# Editing a nanobody against a DUF2019 domain

A leucine sits on a helix of the target, a DUF2019 domain-containing protein from Prevotellaceae, offering a greasy side chain close to several acidic ones. The binder facing it is a nanobody.

Target: MRNIRTIEGALNLFEKNAIIQGEAIISGNYKICNKTHDIITKCINFLKKKNKMDLLLPYLEHKNVSVRYIAASALLPLYTKESKKTLKWIRKKDKSIIGLNAEITLDEWRKEKWMKIIKKLWPKPCVL

Starting nanobody: EVQLVESGGGLVQAGGSLRLSCVASGITISGRLMAWYRQPPGNERDWVATIYKGRTFYADSVKGRFTVSRDNAKNTLYLQMNSLEPEDTATYYCWDRDRKIWGQGTLVTVSS

Predicted starting complex, target first:
């Protein structure tokens, strides 16, 4: 189990694993995608416990599209306008499965099914 | 109760074709995100194809050879596999994202 002790550590692990997950999603590596998902979930939960989810906001404009997507998905219930803007941009610009994930996230948010899924930490193991 | 049941696997020669079926019960598959995965012998489960509404996505190794589709009236997901290669030998699984359920799998063996 990853040992997350600091806010800086959580943010560094979040970013590192979000990049790896994006590569795993595109390549279809289910095992790596699920492993990184577990680590990202722990980072998000740590930030939630510390009331520091706002520190993910700069990641909505991160150079890596997977980092953008994962941050937007995590922030969607708290920073809805900003997160939707990022998800719409990803849906429009990214031709890979990450763009599909952004579309699915927006569709499920609109249908209110997302509210039930969002109560469960993170909505998507590496669903491709 | 929700179930996914795959069928259509078997032995086929390289260059041949096969169509896999996944019949769903307990859910209506229309518009849902569903996928095919495969597990080669002794290896981990790999993603093959995804369908969501009218959009489809494929792993690079199968692009151009495999086609995922669904028949909403029959509540069935299909995987059309053409130009099969020995490397396509695997147990193929149908998967539904929302319920997070797998079928039991259907074995495809491609002989040279």
């Amino acid at each position: 189990m990853r040992n997350i002790r600091t806010i800086e550590g959580a943010l560094n692990l979040f970013e590192k694993n979000a990049i790896i997950q994006g590569e795993a999603i595109i390549s279809g590596n289910y095992k790596i995608c699920n492993k990184t998902h577990d680590i990202i979930t722990k980072c998000i939960n740590f930030l939630k416990k510390k009331n520091k989810m706002d520190l993910l906001l700069p990641y909505l404009e991160h150079k890596n599209v997977s980092v953008r997507y994962i941050a937007a998905s995590a922030l969607l219930p708290l920073y809805t306008k900003e997160s939707k803007k990022t998800l719409k941009w990803i849906r429009k610009k990214d031709k890979s499965i990450i763009g599909l994930n952004a579309e699915i996230t927006l569709d499920e948010w609109r249908k209110e099914k997302w509210m039930k899924i969002i109560k469960k930490l993170w909505p998507k193991p590496c669903v491709l | 109760e929700v179930q996914l049941v795959e069928s259509g696997g078997g032995l086929v020669q390289a260059g041949g074709s096969l169509r896999l079926s996944c019949v769903a019960s307990g859910i209506t598959i229309s518009g849902r995100l569903m996928a095919w995965y495969r597990q080669p012998p002794g290896n981990e489960r790999d993603w093959v194809a995804t369908i969501y509404k009218g959009r489809t996505f494929y792993a690079d190794s199968v692009k151009g050879r495999f086609t995922v589709s669904r028949d909403n009236a029959k509540n069935t997901l299909y995987l059309q596999m053409n130009s099969l290669e020995p490397e396509d030998t695997a147990t193929y699984y149908c998967w539904d994202r929302d319920r997070k359920i797998w079928g039991q799998g259907t074995l495809v063996t491609v002989s040279s």

All structures and binding changes here are computed predictions, not measurements. Numbering runs sequentially along each chain, without an antibody scheme. Each mutant is made from the parent, the best design so far, and compared with it.

## L33M, T50R, R55G and F57Y

Problem: Binder Leu33 touches target Ile104 and Val127, Thr50 touches Leu128, Arg55 pairs with Glu103, and Phe57 covers Ser96, Ile97 and Leu100. Should I expect these edits to leave binding intact, or change it?

Solution: Change it, for the worse, in the prediction. No reliable pose emerges. Lost charge pairing or crowding could be responsible, but no edit is isolated.

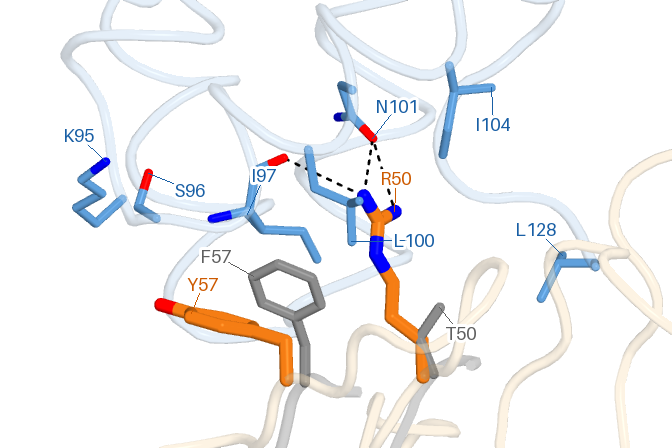
F57Y and T50R near target Ile97, Leu100 and Leu128, with old side chains gray, new ones orange and target residues blue. Dashes in these pictures mark polar contacts in a single prediction; the description keeps to bonds found in a majority of the models.

## K100E

Problem: Binder Lys100, in CDR3, grazes target Pro125. Comment on whether K100E favours or disfavours predicted binding.

Solution: It does neither. The glutamate finds no steady partner, and binder Arg97 leaves target Val127. The position seems too peripheral for its charge to matter much.

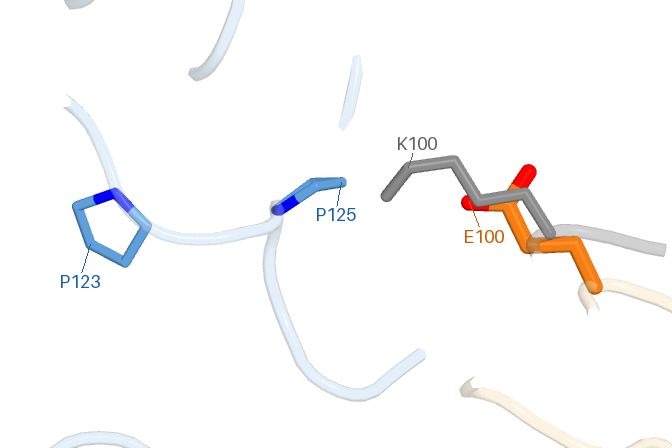
K100E near target Pro123 and Pro125.

## T50R, Y52F, K53R and R55G

Problem: In CDR2, Thr50 touches target Leu128, Tyr52 lies on Leu100 and Ile104 and hydrogen-bonds to Asp107, and Lys53 and Arg55 pair with Asp107 and Glu103. Indicate whether these edits raise, lower or preserve predicted binding.

Solution: They lower it sharply, leaving no dependable pose. Disturbing several polar contacts together may be too much.

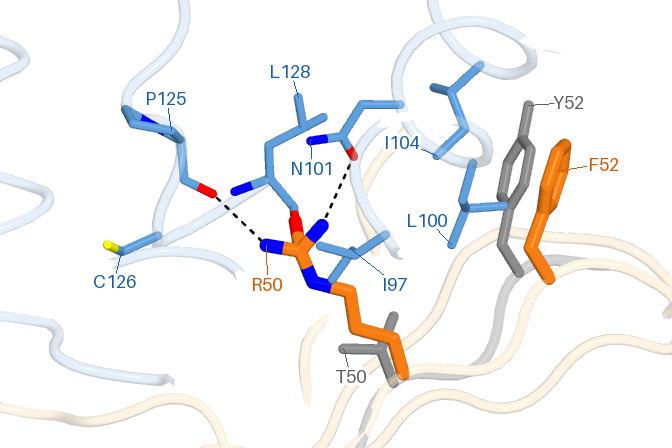
Y52F and T50R near target Leu100, Ile104 and Leu128.

## W95L

Problem: Binder Trp95, in CDR3, rests on target Val127. Should I expect W95L to leave binding intact, or change it?

Solution: Leave it intact, as modelled. Leucine only brushes target Leu128, while binder Asp98 gains a salt bridge to Lys124. The large ring appears dispensable, or its loss is offset.

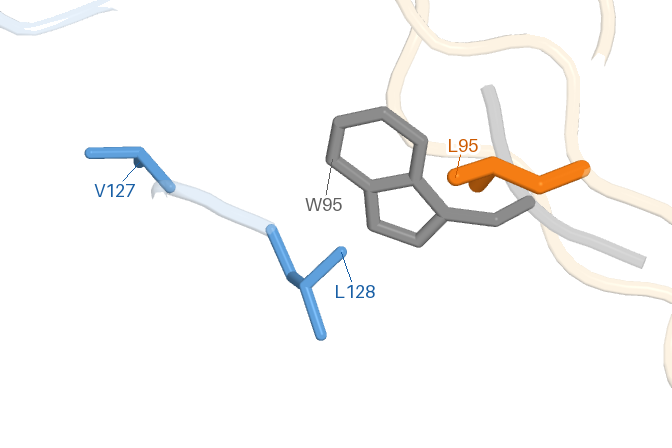
W95L beside target Val127 and Leu128.

## D98K

Problem: Binder Asp98 lies near the similarly charged target Glu108. Comment on whether D98K favours or disfavours predicted binding.

Solution: It does neither. Lysine removes the like-charge pairing but forms no lasting contact, so the repulsion is probably minor.

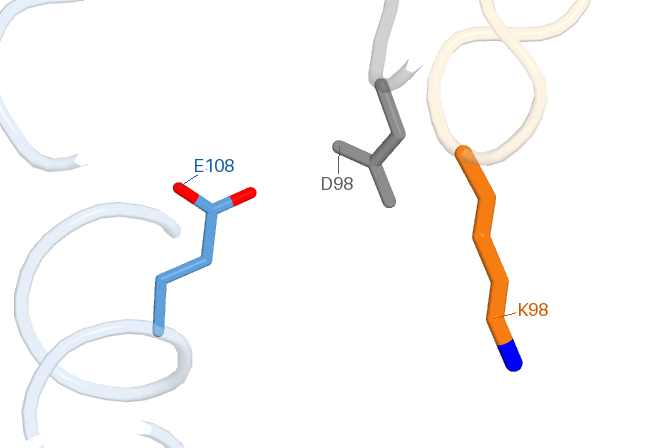
D98K near target Glu108.

## I29L, S30R, F57L and K100N

Problem: Binder Ile29 and Ser30, in CDR1, have no steady partners, Phe57 covers target Ser96, Ile97 and Leu100, and Lys100 grazes Pro125. Indicate whether these edits raise, lower or preserve predicted binding.

Solution: They preserve it. Leu57 keeps the same partners and the other new residues hold none, suggesting that this patch does not require an aromatic ring.

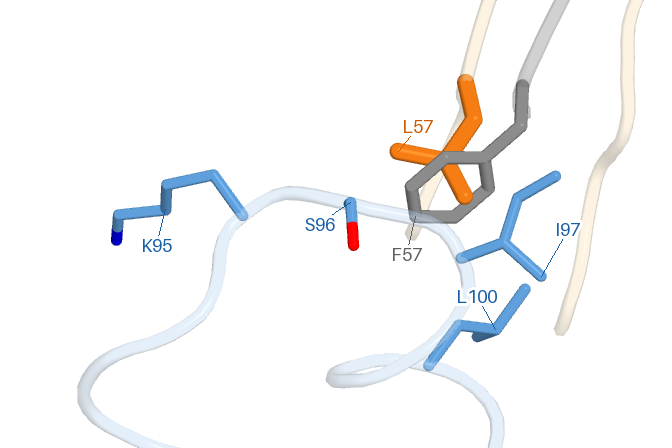
F57L beside target Ser96, Ile97 and Leu100.

## Y52D

Problem: Binder Tyr52 lies on target Leu100 and Ile104 and hydrogen-bonds to Asp107. Should I expect Y52D to leave binding intact, or change it?

Solution: Leave it intact in the prediction, though the pose shifts. Aspartate touches Leu100 but approaches acidic Glu103, and binder Lys53 loses its bridge to Asp107. Binder Asp46 and Asp60 gain hydrogen bonds to the backbone of target Tyr30 and Ile26, which may compensate.

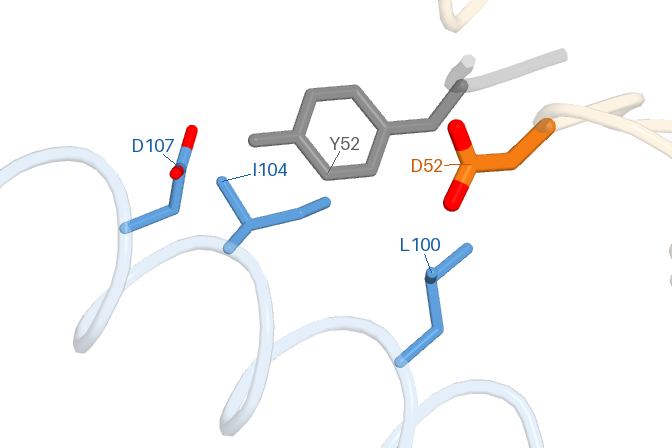
Y52D near target Leu100, Ile104 and Asp107.

## L33S

Problem: Binder Leu33, in CDR1, packs against target Ile104 and Val127. Comment on whether L33S favours or disfavours predicted binding.

Solution: It does neither. Serine hardly reaches Ile104, but binder Arg97 moves from Val127 onto it and Thr50 meets target Leu100. These neighbours seem to make up the lost packing.

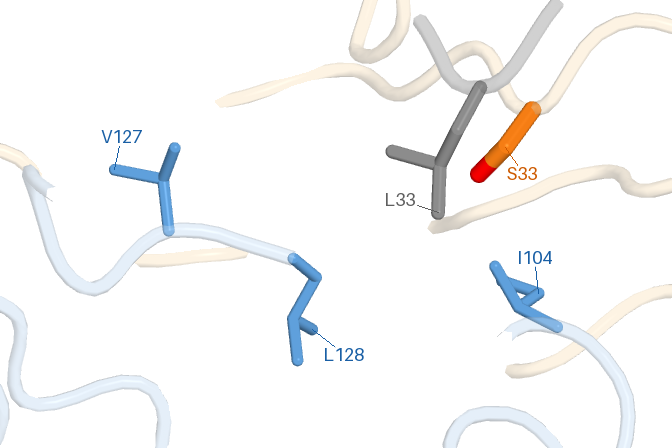
L33S near target Ile104, Val127 and Leu128.

## K53H

Problem: Binder Lys53, in CDR2, forms a salt bridge with target Asp107. Indicate whether K53H raises, lowers or preserves predicted binding.

Solution: It lowers it, and the pose becomes uncertain. Histidine is shorter and mostly neutral, so it probably pairs poorly with this acidic stretch.

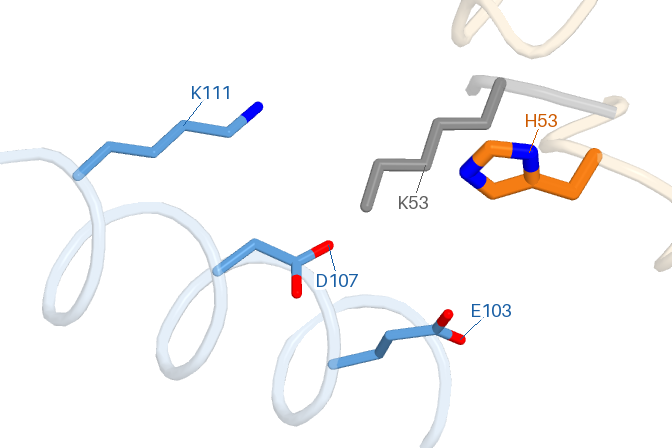
K53H near target Glu103, Asp107 and Lys111.

## R97L

Problem: Binder Arg97, in CDR3, pairs with target Glu108, touches Val127 and lies near positive Lys124. Should I expect R97L to leave binding intact, or change it?

Solution: Change it, for the worse, as computed, with no trustworthy pose. Earlier mutants lose the Val127 contact harmlessly, so the missing salt bridge is the likelier cause.

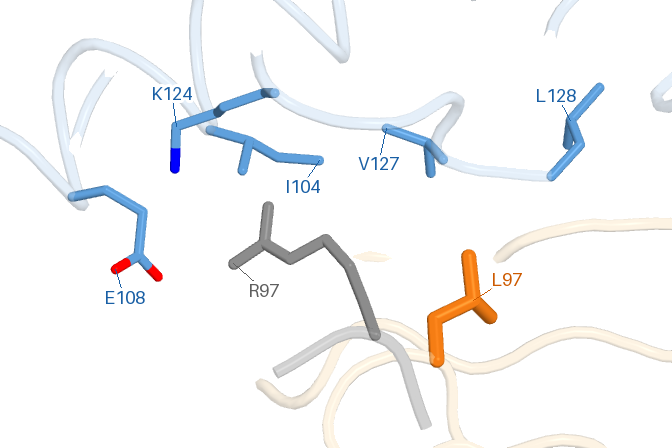
R97L near target Glu108, Lys124 and Val127.

## Y52F, K53G, F57V and R97F

Problem: Binder Tyr52 and Phe57 cover the surface around target Leu100, Tyr52 and Lys53 engage Asp107, and Arg97 pairs with Glu108. Comment on whether these edits favour or disfavour predicted binding.

Solution: They strongly disfavour it, and no pose is convincing. Removing both positive charges is a plausible cause, though the edits cannot be judged separately.

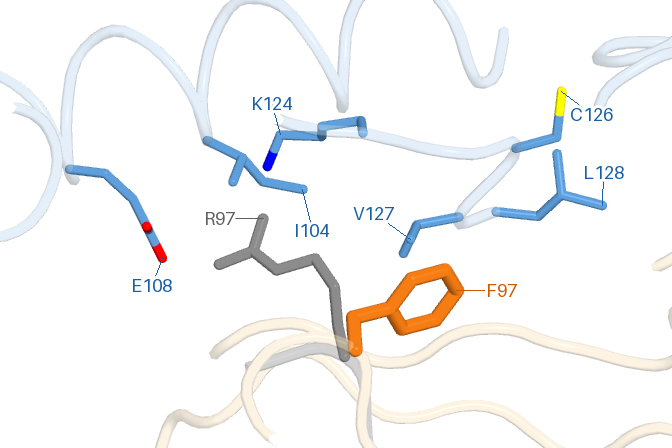
R97F, laid onto the parent's pose, near target Ile104, Glu108 and Val127.

## F57Q

Problem: Binder Phe57, in CDR2, covers target Ser96, Ile97 and Leu100. Indicate whether F57Q raises, lowers or preserves predicted binding.

Solution: It lowers it, without a reliable pose. A polar amide probably suits this largely greasy patch poorly.

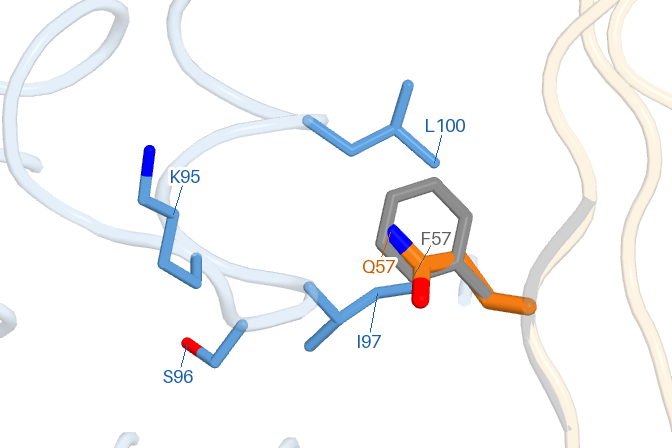
F57Q, laid onto the parent's pose, beside target Ser96, Ile97 and Leu100.

## F57V

Problem: Binder Phe57 again starts against target Ser96, Ile97 and Leu100. Should I expect F57V to leave binding intact, or change it?

Solution: Change it, for the better, in the prediction, and this mutant becomes the parent. Valine keeps the same partners. Binder Thr50 gains target Leu100, Tyr52 packs against Asp107, and Lys53 adds a bridge to Glu103, while Trp47 leaves Ile97 and Arg97 leaves Val127. A compact hydrophobic residue may let CDR2 settle closer.

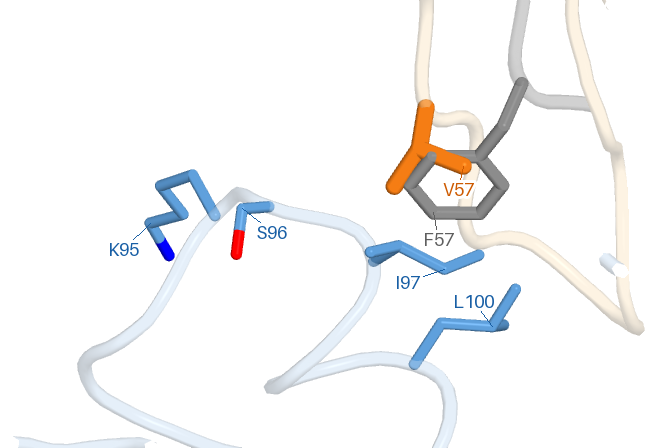
F57V beside target Ser96, Ile97 and Leu100.

## T50I

Problem: Binder Thr50, in CDR2, now touches target Leu100. Comment on whether T50I favours or disfavours predicted binding.

Solution: It favours binding, and the edit is carried forward. Isoleucine reaches both Leu100 and Ile97, which binder Val57 gives up, while Trp95 moves from target Val127 to Leu128. Replacing a hydroxyl with hydrocarbon likely suits these nonpolar neighbours.

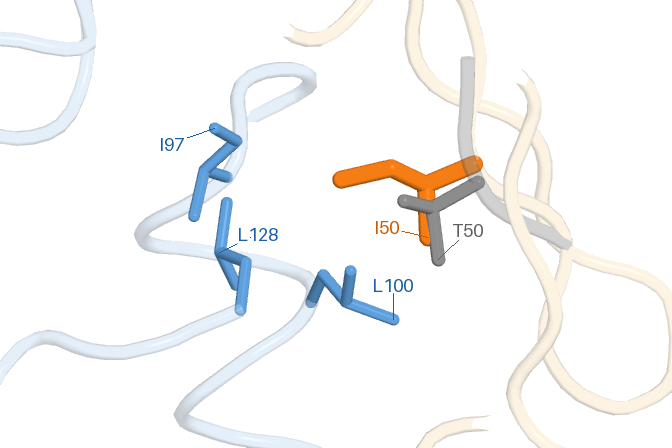
T50I among target Ile97, Leu100 and Leu128.

## L33F, Y52V, K53V and R55M

Problem: Binder Leu33 touches target Ile104, and Tyr52 spans Leu100, Glu103, Ile104 and Asp107. Lys53 pairs with both acids, near positive Arg110, while Arg55 engages Glu103, Leu100 and the Arg91 backbone. Indicate whether these edits raise, lower or preserve predicted binding.

Solution: They lower it greatly, with no credible pose. The new side chains are all nonpolar, which probably leaves the acids without partners.

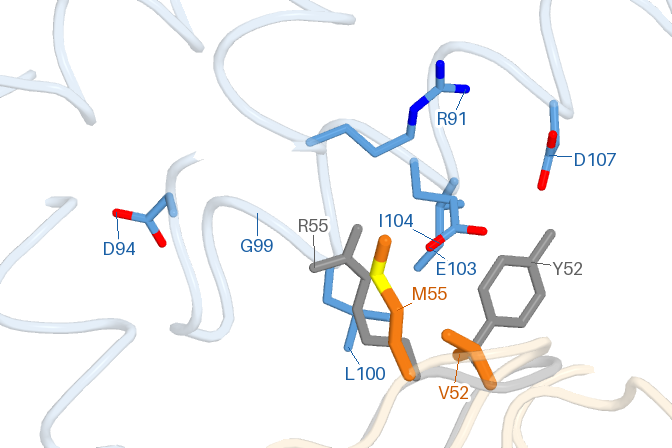
R55M and Y52V, laid onto the parent's pose, near target Leu100, Glu103 and Asp107.

## R55K

Problem: Binder Arg55, in CDR2, pairs with target Glu103, rests on Leu100 and hydrogen-bonds to the Arg91 backbone. Should I expect R55K to leave binding intact, or change it?

Solution: Change it, for the worse, as modelled. Lysine packs against Leu100 and Glu103 and keeps the salt bridge, but loses the backbone bond. Arginine's branched tip can apparently serve both partners, so charge alone is not enough.

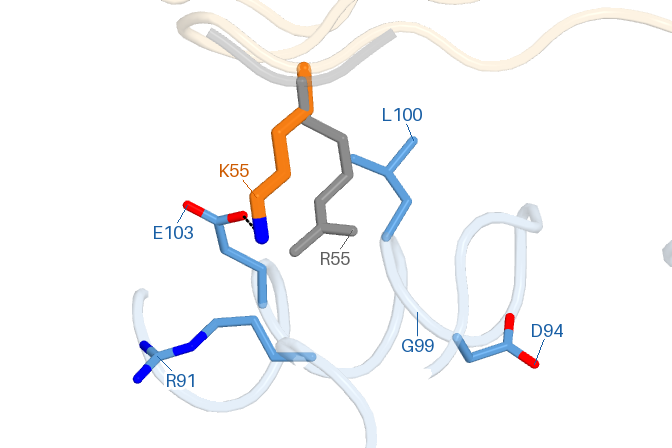
R55K near target Arg91, Leu100 and Glu103.

## R55L

Problem: Binder Arg55 has the same target partners: Glu103, Leu100 and the Arg91 backbone. Comment on whether R55L favours or disfavours predicted binding.

Solution: It disfavours binding. Leucine packs against Leu100 and Glu103 but makes neither polar contact. Like lysine, it misses the backbone bond, a possible shared cause.

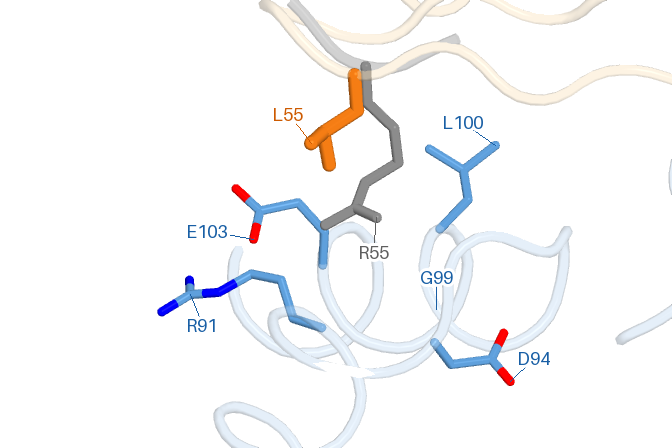
R55L near target Arg91, Leu100 and Glu103.

## I50G, Y52F, R55S and R97S

Problem: Binder Ile50 covers target Ile97 and Leu100, Tyr52 lies along the helix and bonds to Asp107, and Arg55 and Arg97 pair with Glu103 and Glu108. Indicate whether these edits raise, lower or preserve predicted binding.

Solution: They lower it steeply, and the pose is unresolved. Packing and polar contacts are stripped together, and the losses probably add up.

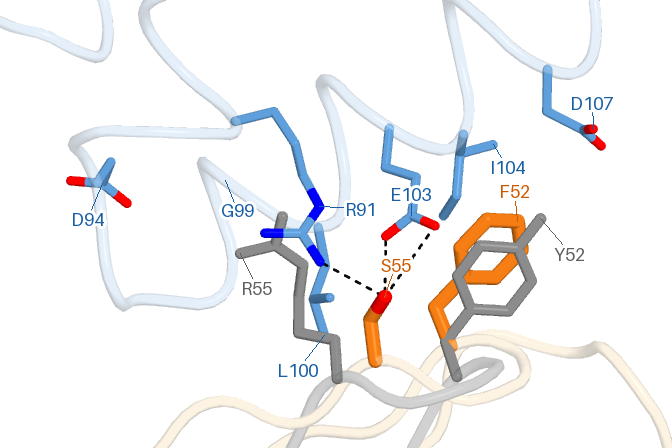
Y52F and R55S near target Arg91, Leu100, Glu103 and Asp107.

## S30R, G54R, T56K and K100E

Problem: Binder Ser30 in CDR1, Gly54 and Thr56 in CDR2, and Lys100 in CDR3 have no steady target partners. Should I expect these edits to leave binding intact, or change it?

Solution: Change it, for the better, in the prediction, and all are kept. None of the new residues holds a contact, and binder Trp95 loses target Leu128. The contacts do not explain the gain, and no single edit can take the credit.

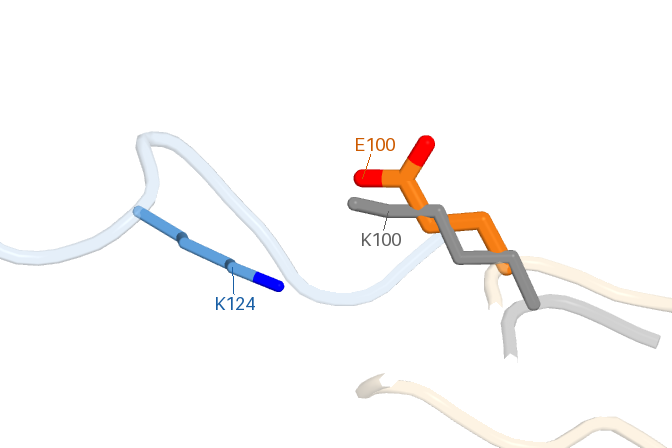
K100E near target Lys124.

## The resulting design

The best design overall carries S30R, T50I, G54R, T56K, F57V and K100E. It is predicted to bind far better than the start, with a confidently modelled interface.

Final nanobody: EVQLVESGGGLVQAGGSLRLSCVASGITIRGRLMAWYRQPPGNERDWVAIIYKRRKVYADSVKGRFTVSRDNAKNTLYLQMNSLEPEDTATYYCWDRDREIWGQGTLVTVSS

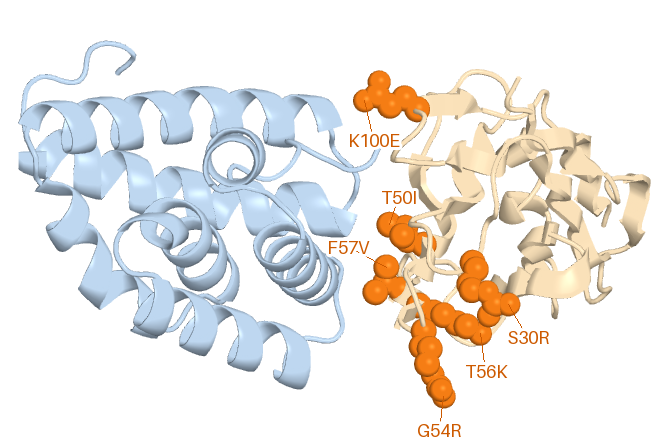
The final complex, with the target pale blue, the binder pale orange and side chains that differ from the start as orange spheres.

## What this target wants

The predictions favour nonpolar cover for target Ile97 and Leu100, with isoleucine at binder position 50 and compact valine at 57. Binder Tyr52 lies along the helix and Leu33 touches Ile104, although each tolerates a smaller replacement in the starting design. In the framework, Trp47 meets target Ile97, Tyr37 meets Leu128 and Glu44 pairs with Lys31, none of them tested by edits.

The predictions also favour long, positive side chains facing the target's acids: binder Lys53 for Glu103 and Asp107, Arg97 for Glu108, and Arg55 for Glu103. Arginine beats lysine at 55, where it finally bonds to the backbone of target Arg91 and Asp94.

They disfavour neutral replacements for these three charges, polar glutamine at 57, and rewriting several CDR2 contacts at once. Binder positions 95, 98 and 100 appear more forgiving.